Redesigning a nanobody against an Amycolatopsis anti-sigma factor antagonist

Target, an anti-sigma factor antagonist from Amycolatopsis: MIEGPPARVNFALELTSTGAATVLKAIGEIDASVSGELRDRLAAAIEAGAPVLADLSEVTFCDSTGLTALIHAHRAAVAAGTRFVLVTKQRAVLRPISLLGLAEILEIHPDVEAARTALG

Starting nanobody: EVQLVESGGGLVQPGGSLRLSCAASGRTDRVIYSGWYRQAPGKGRELVAGISSRLGETGYADSVKGRFTISRDNAKNTLYLQMNSLRPEDTAVYYCAFLLRVDWDDLLFSKQYWGQGTLVTVSS

Co-folded model of the target and the binder:
């Protein structure tokens, strides 16, 4: 059992697979201190070739560096010919995306089941 | 909602070419991404080529780069896939798909719409 707080106690990143897609789940707050790790992990998952689902359902804050990481992931997926999808109902994520016009770029689903249906 | 109808599939010899078309009707003003997918027997559906609506950026699966070209005619609401230097491995049912922005409870989400598919057979 891990004792004491982990590094970056307000952020965690978990990798899993649904068989059809790689799921990268982020938990907590996304800011400049963690956005580089998020970007790099998303890029690696995209390069592996399976569709990538970024599960942001437990993200409670996302600043401009986090949004930039998501945009980079989107562009990497387009260039690689793979899919990149976001899952969240969190207004802390959706409102900045909507205000910046990024809903016209990013693929966003309210839950994993909706994302799975869209992926085919 | 949008309705998608593919055409242009058929039987072709290796090295040949085909041009697939996807005619879209309905709420095409909300499309954010369009693409061609294919599904060979016994395999999952894979993205072959895509084009973003806002930026016009294109992307291709490694297996088709240099041989296939995706394009759009916005006036006709039609998506195309030019398929050159065809190989037996390209044999599949090809589907077009449009990703639309949709409103749900004052939030903006996405929904993918699929065509019924057109068969491409590349046979020696």
């Amino acid at each position: 059992m891990i004792e004491g707080p982990p590094a970056r106690v307000n952020f965690a990143l978990e990798l899993t697979s649904t068989g059809a897609a790689t799921v990268l789940k982020a938990i907590g707050e996304i800011d400049a201190s963690v956005s580089g790790e998020l970007r790099d992990r998303l890029a690696a998952a995209i390069e592996a070739g399976a569709p990538v689902l970024a599960d942001l359902s437990e993200v409670t804050f996302c600043d401009s560096t986090g949004l930039t990481a998501l945009i980079h992931a989107h562009r990497a997926a387009v260039a690689a010919g793979t899919r990149f999808v976001l899952v969240t109902k969190q207004r802390a994520v959706l409102r900045p995306i909507s205000l910046l016009g990024l809903a016209e770029i990013l693929e966003i689903h309210p839950d994993v089941e909706a994302a799975r249906t869209a992926l085919g | 909602e949008v309705q998608l109808v593919e055409s242009g599939g058929g039987l072709v010899q290796p090295g040949g070419s085909l041009r697939l078309s996807c005619a879209a009707s309905g709420r095409t003003d909300r499309v954010i991404y369009s693409g061609w997918y294919r599904q060979a027997p016994g395999k999952g559906r894979e993205l072959v080529a895509g084009i973003s609506s806002r930026l016009g950026e294109t992307g291709y699966a490694d297996s088709v780069k240099g041989r296939f070209t995706i394009s759009r005619d916005n006036a006709k609401n039609t998506l195309y896939l030019q398929m050159n230097s065809l190989r037996p491995e390209d044999t599949a049912v090809y589907y077009c798909a449009f990703l639309l922005r949709v409103d749900w409870d004052d939030l903006l989400f996405s929904k993918q719409y699929w065509g019924q598919g057109t068969l491409v057979t590349v046979s020696s």

Numbering is sequential along each chain and follows no antibody scheme. At the start, the binder's CDR3 lay along the target's E107 to H109 strand and reached the helix carrying R91 and L94. CDR1 and CDR2 met target E104, I105 and R75, while framework Y37 and L47 covered the area around target R83. All structures and outcomes here came from computation, and none was measured in an assay.

Round 1 tried E57->R + S110->R, a large predicted setback. Binder E57 had formed a salt bridge with target R75, and binder S110 had hydrogen bonded to target I108 and H109. The variant could not be placed reliably. Arginine at 57 may have repelled R75, and arginine at 110 may have crowded the strand, but neither was tested alone.

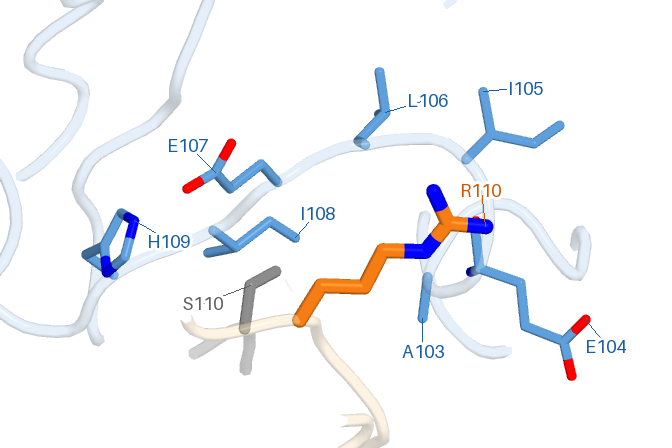
S110->R beside target A103 through H109, with the old side chain gray, the new one orange and target residues blue. These views use one predicted model apiece and draw its polar contacts as dashes; only those that persist from model to model count as bonds in the text.

Round 2 built T58->W + L107->N from the starting design, and it was predicted to be a much weaker binder. Binder T58 had only grazed target V78, whereas binder L107 had rested against target R91 and L94. No dependable pose emerged. Putting a polar amide in place of that hydrophobic contact was one plausible cost, and the bulky tryptophan another.

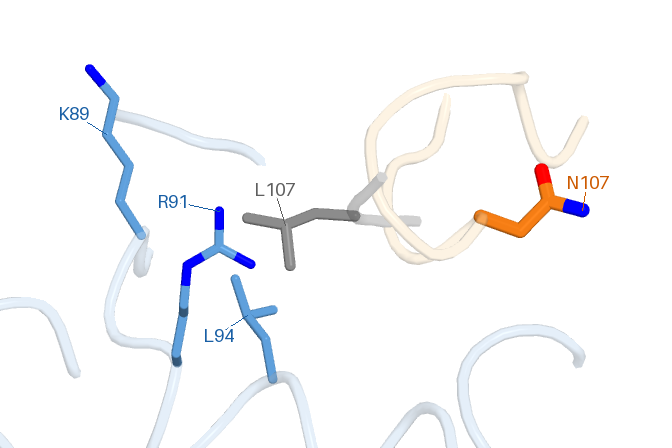
L107->N, with the variant laid onto the earlier design's pose, near target K89, R91 and L94.

In round 3, the outcome of R54->S + L108->H was no real change in predicted binding. Binder R54 had hydrogen bonded to the target G101 backbone and leaned on I105, while serine hardly reached the surface. Binder H108 kept leucine's contact with target A103 and added a hydrogen bond to S98. A loss and a gain may have cancelled, and neither change was kept.

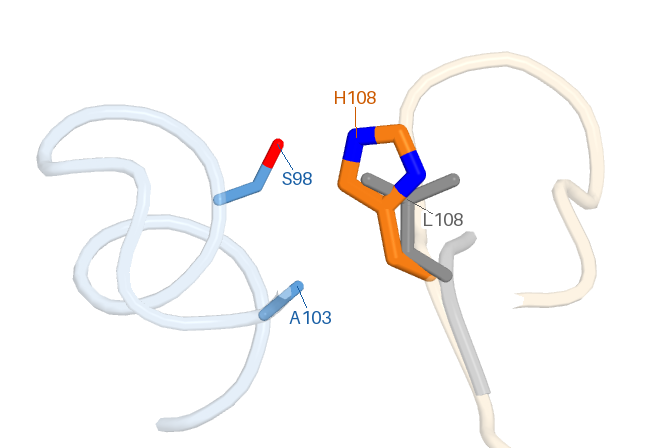
L108->H with target S98 and A103.

Round 4, L107->V, was a predicted setback. Valine still touched target L94 but no longer R91, and the salt bridge from binder D106 to R91 also disappeared. Both side chains are hydrophobic, so leucine's extra reach seemed to matter.

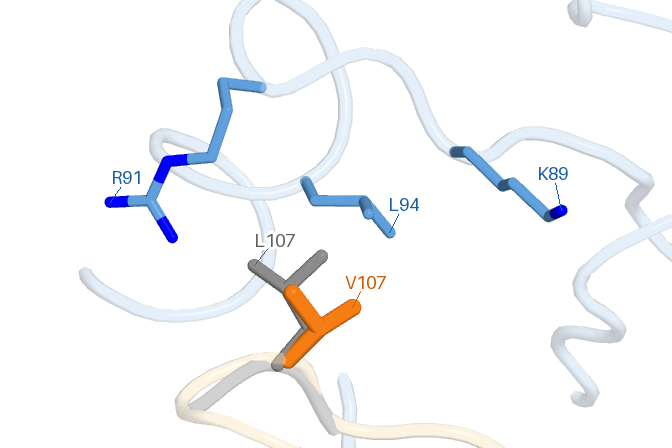
L107->V with target K89, R91 and L94.

The R54->I variant of round 5 was modelled as a weaker binder than the start. Isoleucine settled against target E104, but its side chain could not replace the hydrogen bond to G101. Binder L55 picked up target I105, while binder L47 lost target R83 and binder D106 lost its salt bridge. The new packing apparently did not cover those losses.

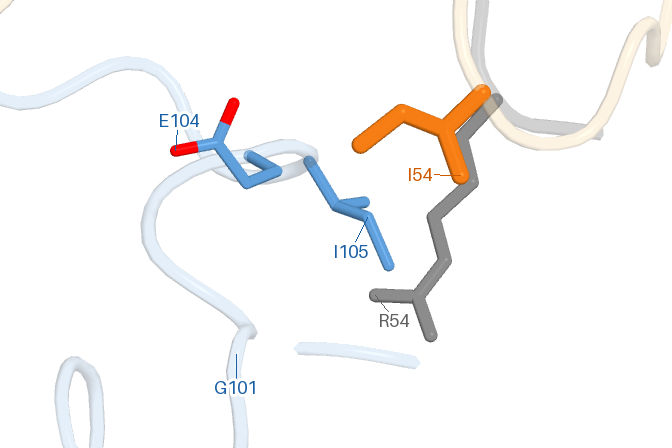
R54->I with target G101, E104 and I105.

In round 6, the outcome of L99->F was a large loss of predicted binding. Binder L99 had sat against target E107, and with phenylalanine there the complex had no trustworthy arrangement. Since this change came alone, it suggested that the space beside the target strand could not take an aromatic ring.

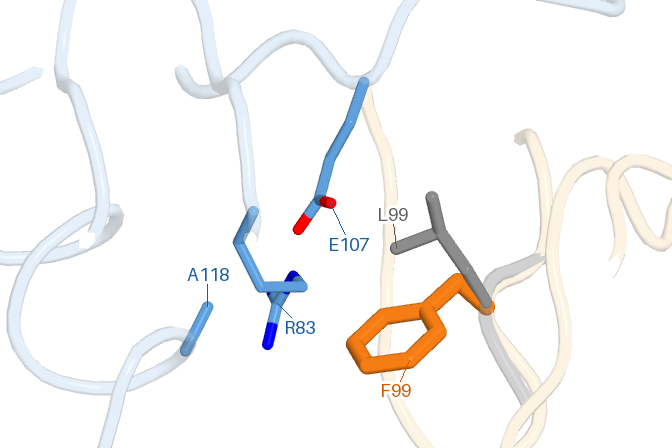
L99->F with target R83, E107 and A118.

Round 7 brought D105->E + S110->T, a severe computed setback. Binder D105 had merely brushed target R91, while binder S110 had been tied closely to the strand. The variant's pose was too uncertain to read. Threonine's branch next to the backbone might have disturbed that pairing, though a cost from the longer acid could not be excluded.

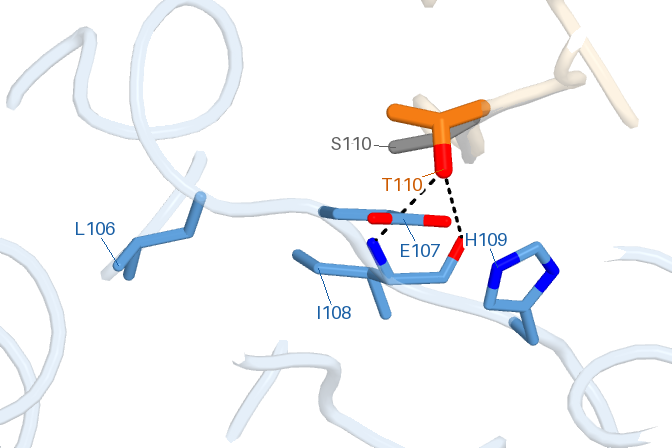
S110->T with target L106, E107, I108 and H109.

Round 8 built E57->D + S110->H, predicted to be a much stronger binder, and it became the best design so far. Binder H110 retained the backbone-mediated bonds to target I108 and H109, while its side chain reached the backbone of target A103, L106 and I108. With a flat face and two ring nitrogens, histidine can both fill space and hydrogen bond. The shorter binder D57 kept the salt bridge to target R75, and nearby, binder S52 gained a hydrogen bond to target H74 and binder L55 met R75. Either change, or both, could have driven the gain.

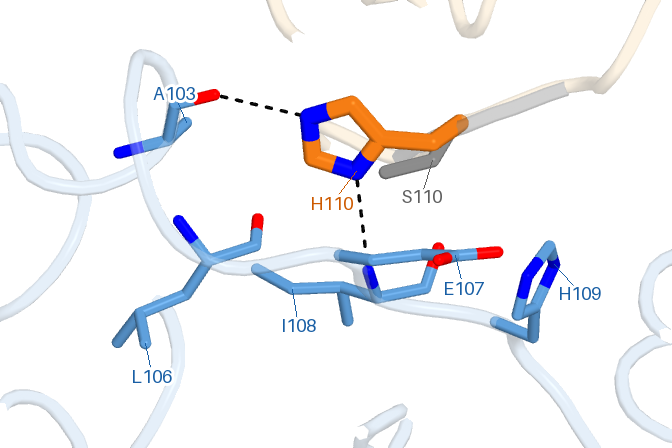
S110->H with target A103, L106, E107, I108 and H109.

In round 9, adding S52->Q + Q112->E to that design gave a large loss of predicted binding. No reliable pose remained. Glutamine may have been too long for the bond that binder S52 had made to target H74. Binder Q112 had lain against target A118, where a negative charge may also have been unwelcome.

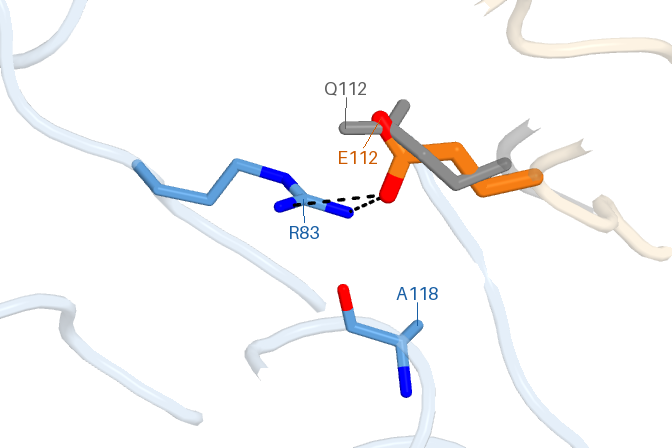
Q112->E with target R83 and A118.

Round 10, R101->G + Q112->F, was a major predicted setback. Binder R101 had touched target A103 and formed a salt bridge with E104. Glycine removed that side chain and probably loosened CDR3, while phenylalanine replaced the binder's amide near target A118 with a bulky ring. With the placement unresolved, the contacts could not separate these effects.

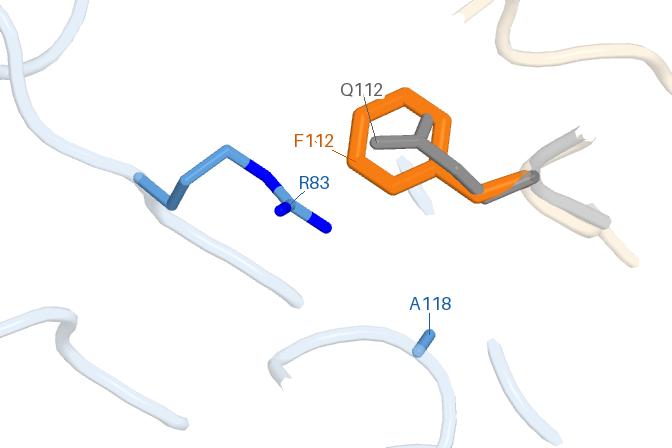
Q112->F with target R83 and A118.

The R54->L + H110->Q variant of round 11 was expected to bind far more weakly than the best design so far. Binder R54 had rested on target E104 and I105, and binder H110 had engaged the target backbone. No convincing complex was found. Glutamine can hydrogen bond but lacks histidine's ring, and leucine removed a positive charge beside an acid, so both were plausible causes.

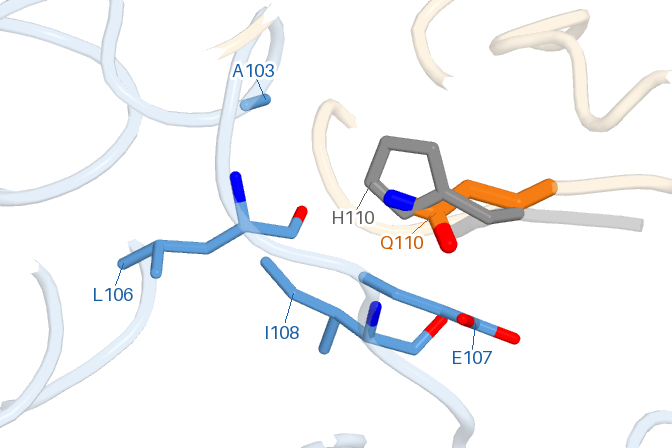
H110->Q, with the variant laid onto the earlier design's pose, near target A103, L106, E107 and I108.

In round 12, the outcome of D57->T + L107->F was a steep loss of modelled binding. Threonine gave up the salt bridge to target R75 and only skimmed V78, and binder S52 and L55 lost target H74 and R75. Phenylalanine, like valine earlier, kept target L94 but missed R91. Two separate parts of the interface seemed to have loosened together.

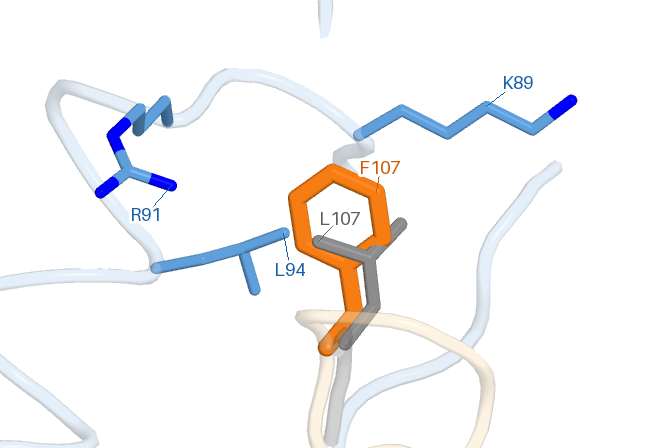
L107->F with target K89, R91 and L94.

Round 13 tried I32->L + G59->M, a large predicted setback. Binder L32 still contacted target E104, and binder M59 lay against target V78, which glycine had scarcely reached. However, binder L47, S52 and R54 lost target T82, H74 and I105, respectively. Methionine may have wedged CDR2 away, although the reshaped side chain at 32 could also have contributed.

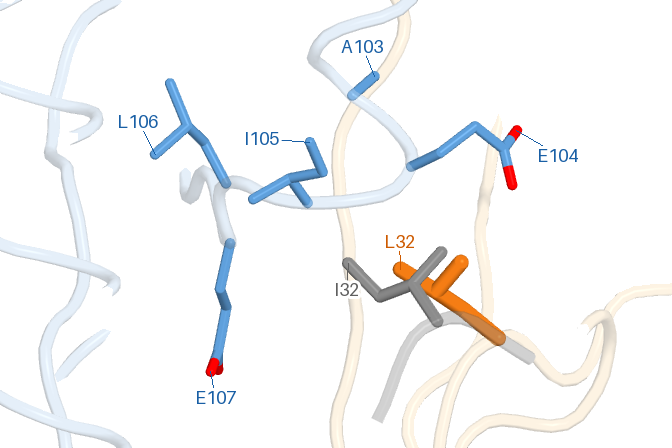
I32->L with target A103 through E107.

Round 14 built F109->Y, which was the stronger binder in the prediction and was carried forward. The ring stayed against target I108, H109 and P110, and the residue gained a hydrogen bond to the target T88 backbone, presumably through its new hydroxyl. That bond appeared to outweigh the contacts lost between binder 107 and 109 and target L94, and between binder L108 and target A103.

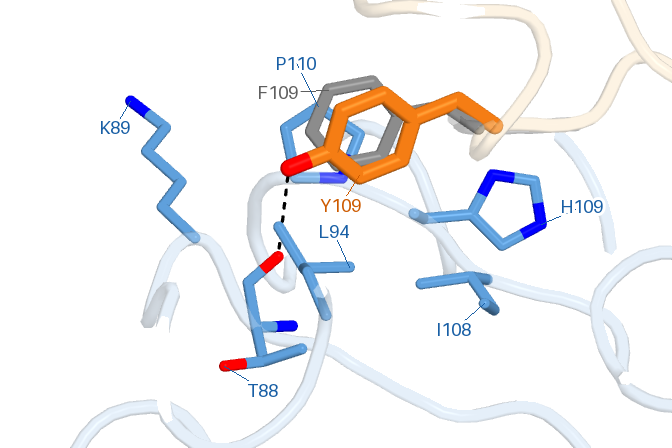
F109->Y with target T88, K89, L94, I108, H109 and P110.

In round 15, the outcome of D57->E was a loss of predicted binding. Glutamate still formed the salt bridge with target R75, but binder S52, R54 and L55 lost target H74, I105 and R75, respectively. This reversal isolated one of the round 8 changes and suggested that the shorter acid helped by drawing CDR2 closer.

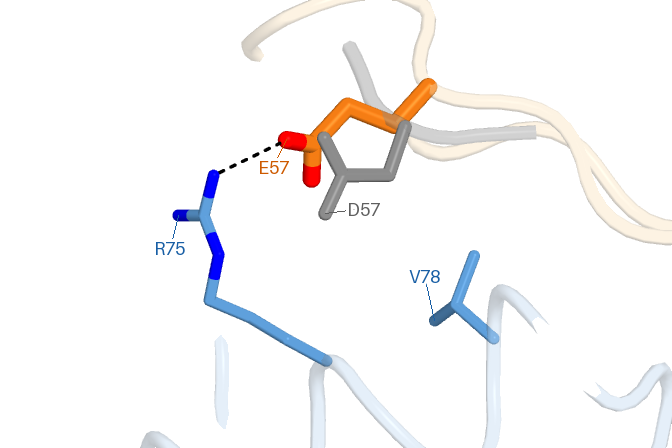
D57->E with target R75 and V78.

Round 16, D105->Y, was a computed setback. Binder D105 had only grazed target L94, and tyrosine found no lasting partner. Binder Y109 also lost its bond to target T88. The contacts at 105 did not explain the result, though an indirect effect on the shape of CDR3 was possible.

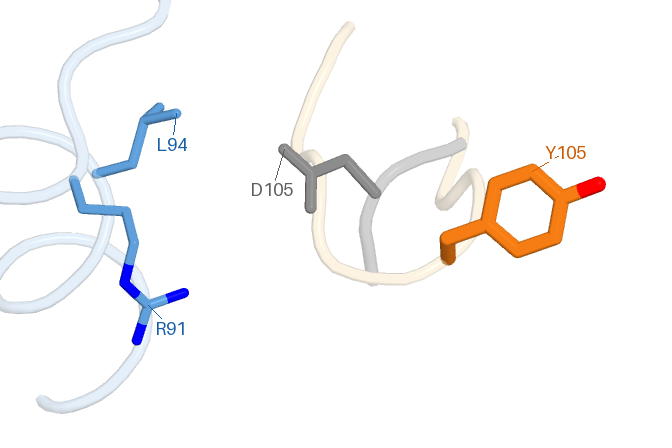
D105->Y with target R91 and L94.

The L99->V + L108->P variant of round 17 was predicted to bind more strongly than the best design so far, and both changes were kept. Binder V99 held the contact with target E107 using less bulk. Binder L108 had by then rested only on target S98, whereas proline met L94, S98 and A103 and may have stiffened the loop. Binder I32 and Y33 also gained target E107 and R83, respectively. Neither change could be credited alone.

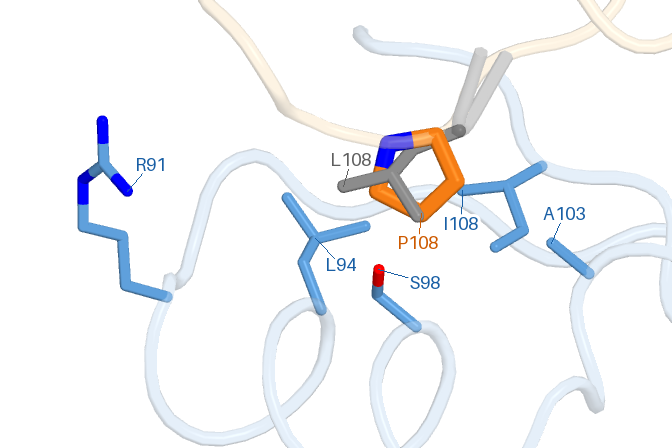
L108->P with target R91, L94, S98, A103 and I108.

The best design overall came from round 17. It carried E57->D + L99->V + L108->P + F109->Y + S110->H, had a confidently modelled interface, and was predicted to bind far better than the start.

Final nanobody: EVQLVESGGGLVQPGGSLRLSCAASGRTDRVIYSGWYRQAPGKGRELVAGISSRLGDTGYADSVKGRFTISRDNAKNTLYLQMNSLRPEDTAVYYCAFVLRVDWDDLPYHKQYWGQGTLVTVSS

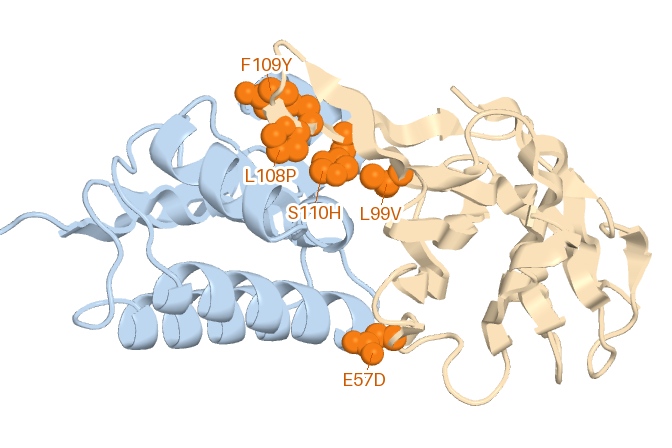
The final complex, with the target pale blue, the binder pale orange and side chains that differ from the start as orange spheres.

Against this target, the predictions favored a CDR3 that paired with the E107 to H109 strand and hydrogen bonded to the target's backbone, using histidine at binder 110 and tyrosine at 109. They favored leucine at binder 107 to span target R91 and L94 and, as a pair, a compact valine at 99 and proline at 108. In CDR2 they preferred a short acid at 57 facing target R75, with binder S52 and L55 close against the same helix. The best design also retained binder R54 and R101 for salt bridges to target E104, and binder Y33, Y37, L47 and Q112 around target R83.

The clearest things to avoid in the binder, each predicted to hurt on its own, were phenylalanine at 99, valine at 107, isoleucine at 54, tyrosine at 105 and the longer acid at 57. Removing the acid at 57 or the arginine at 101, enlarging 52, 58 or 59, replacing Q112, and putting arginine, threonine or glutamine at 110 all fared badly too, but were tried only in pairs, so those warnings were less certain.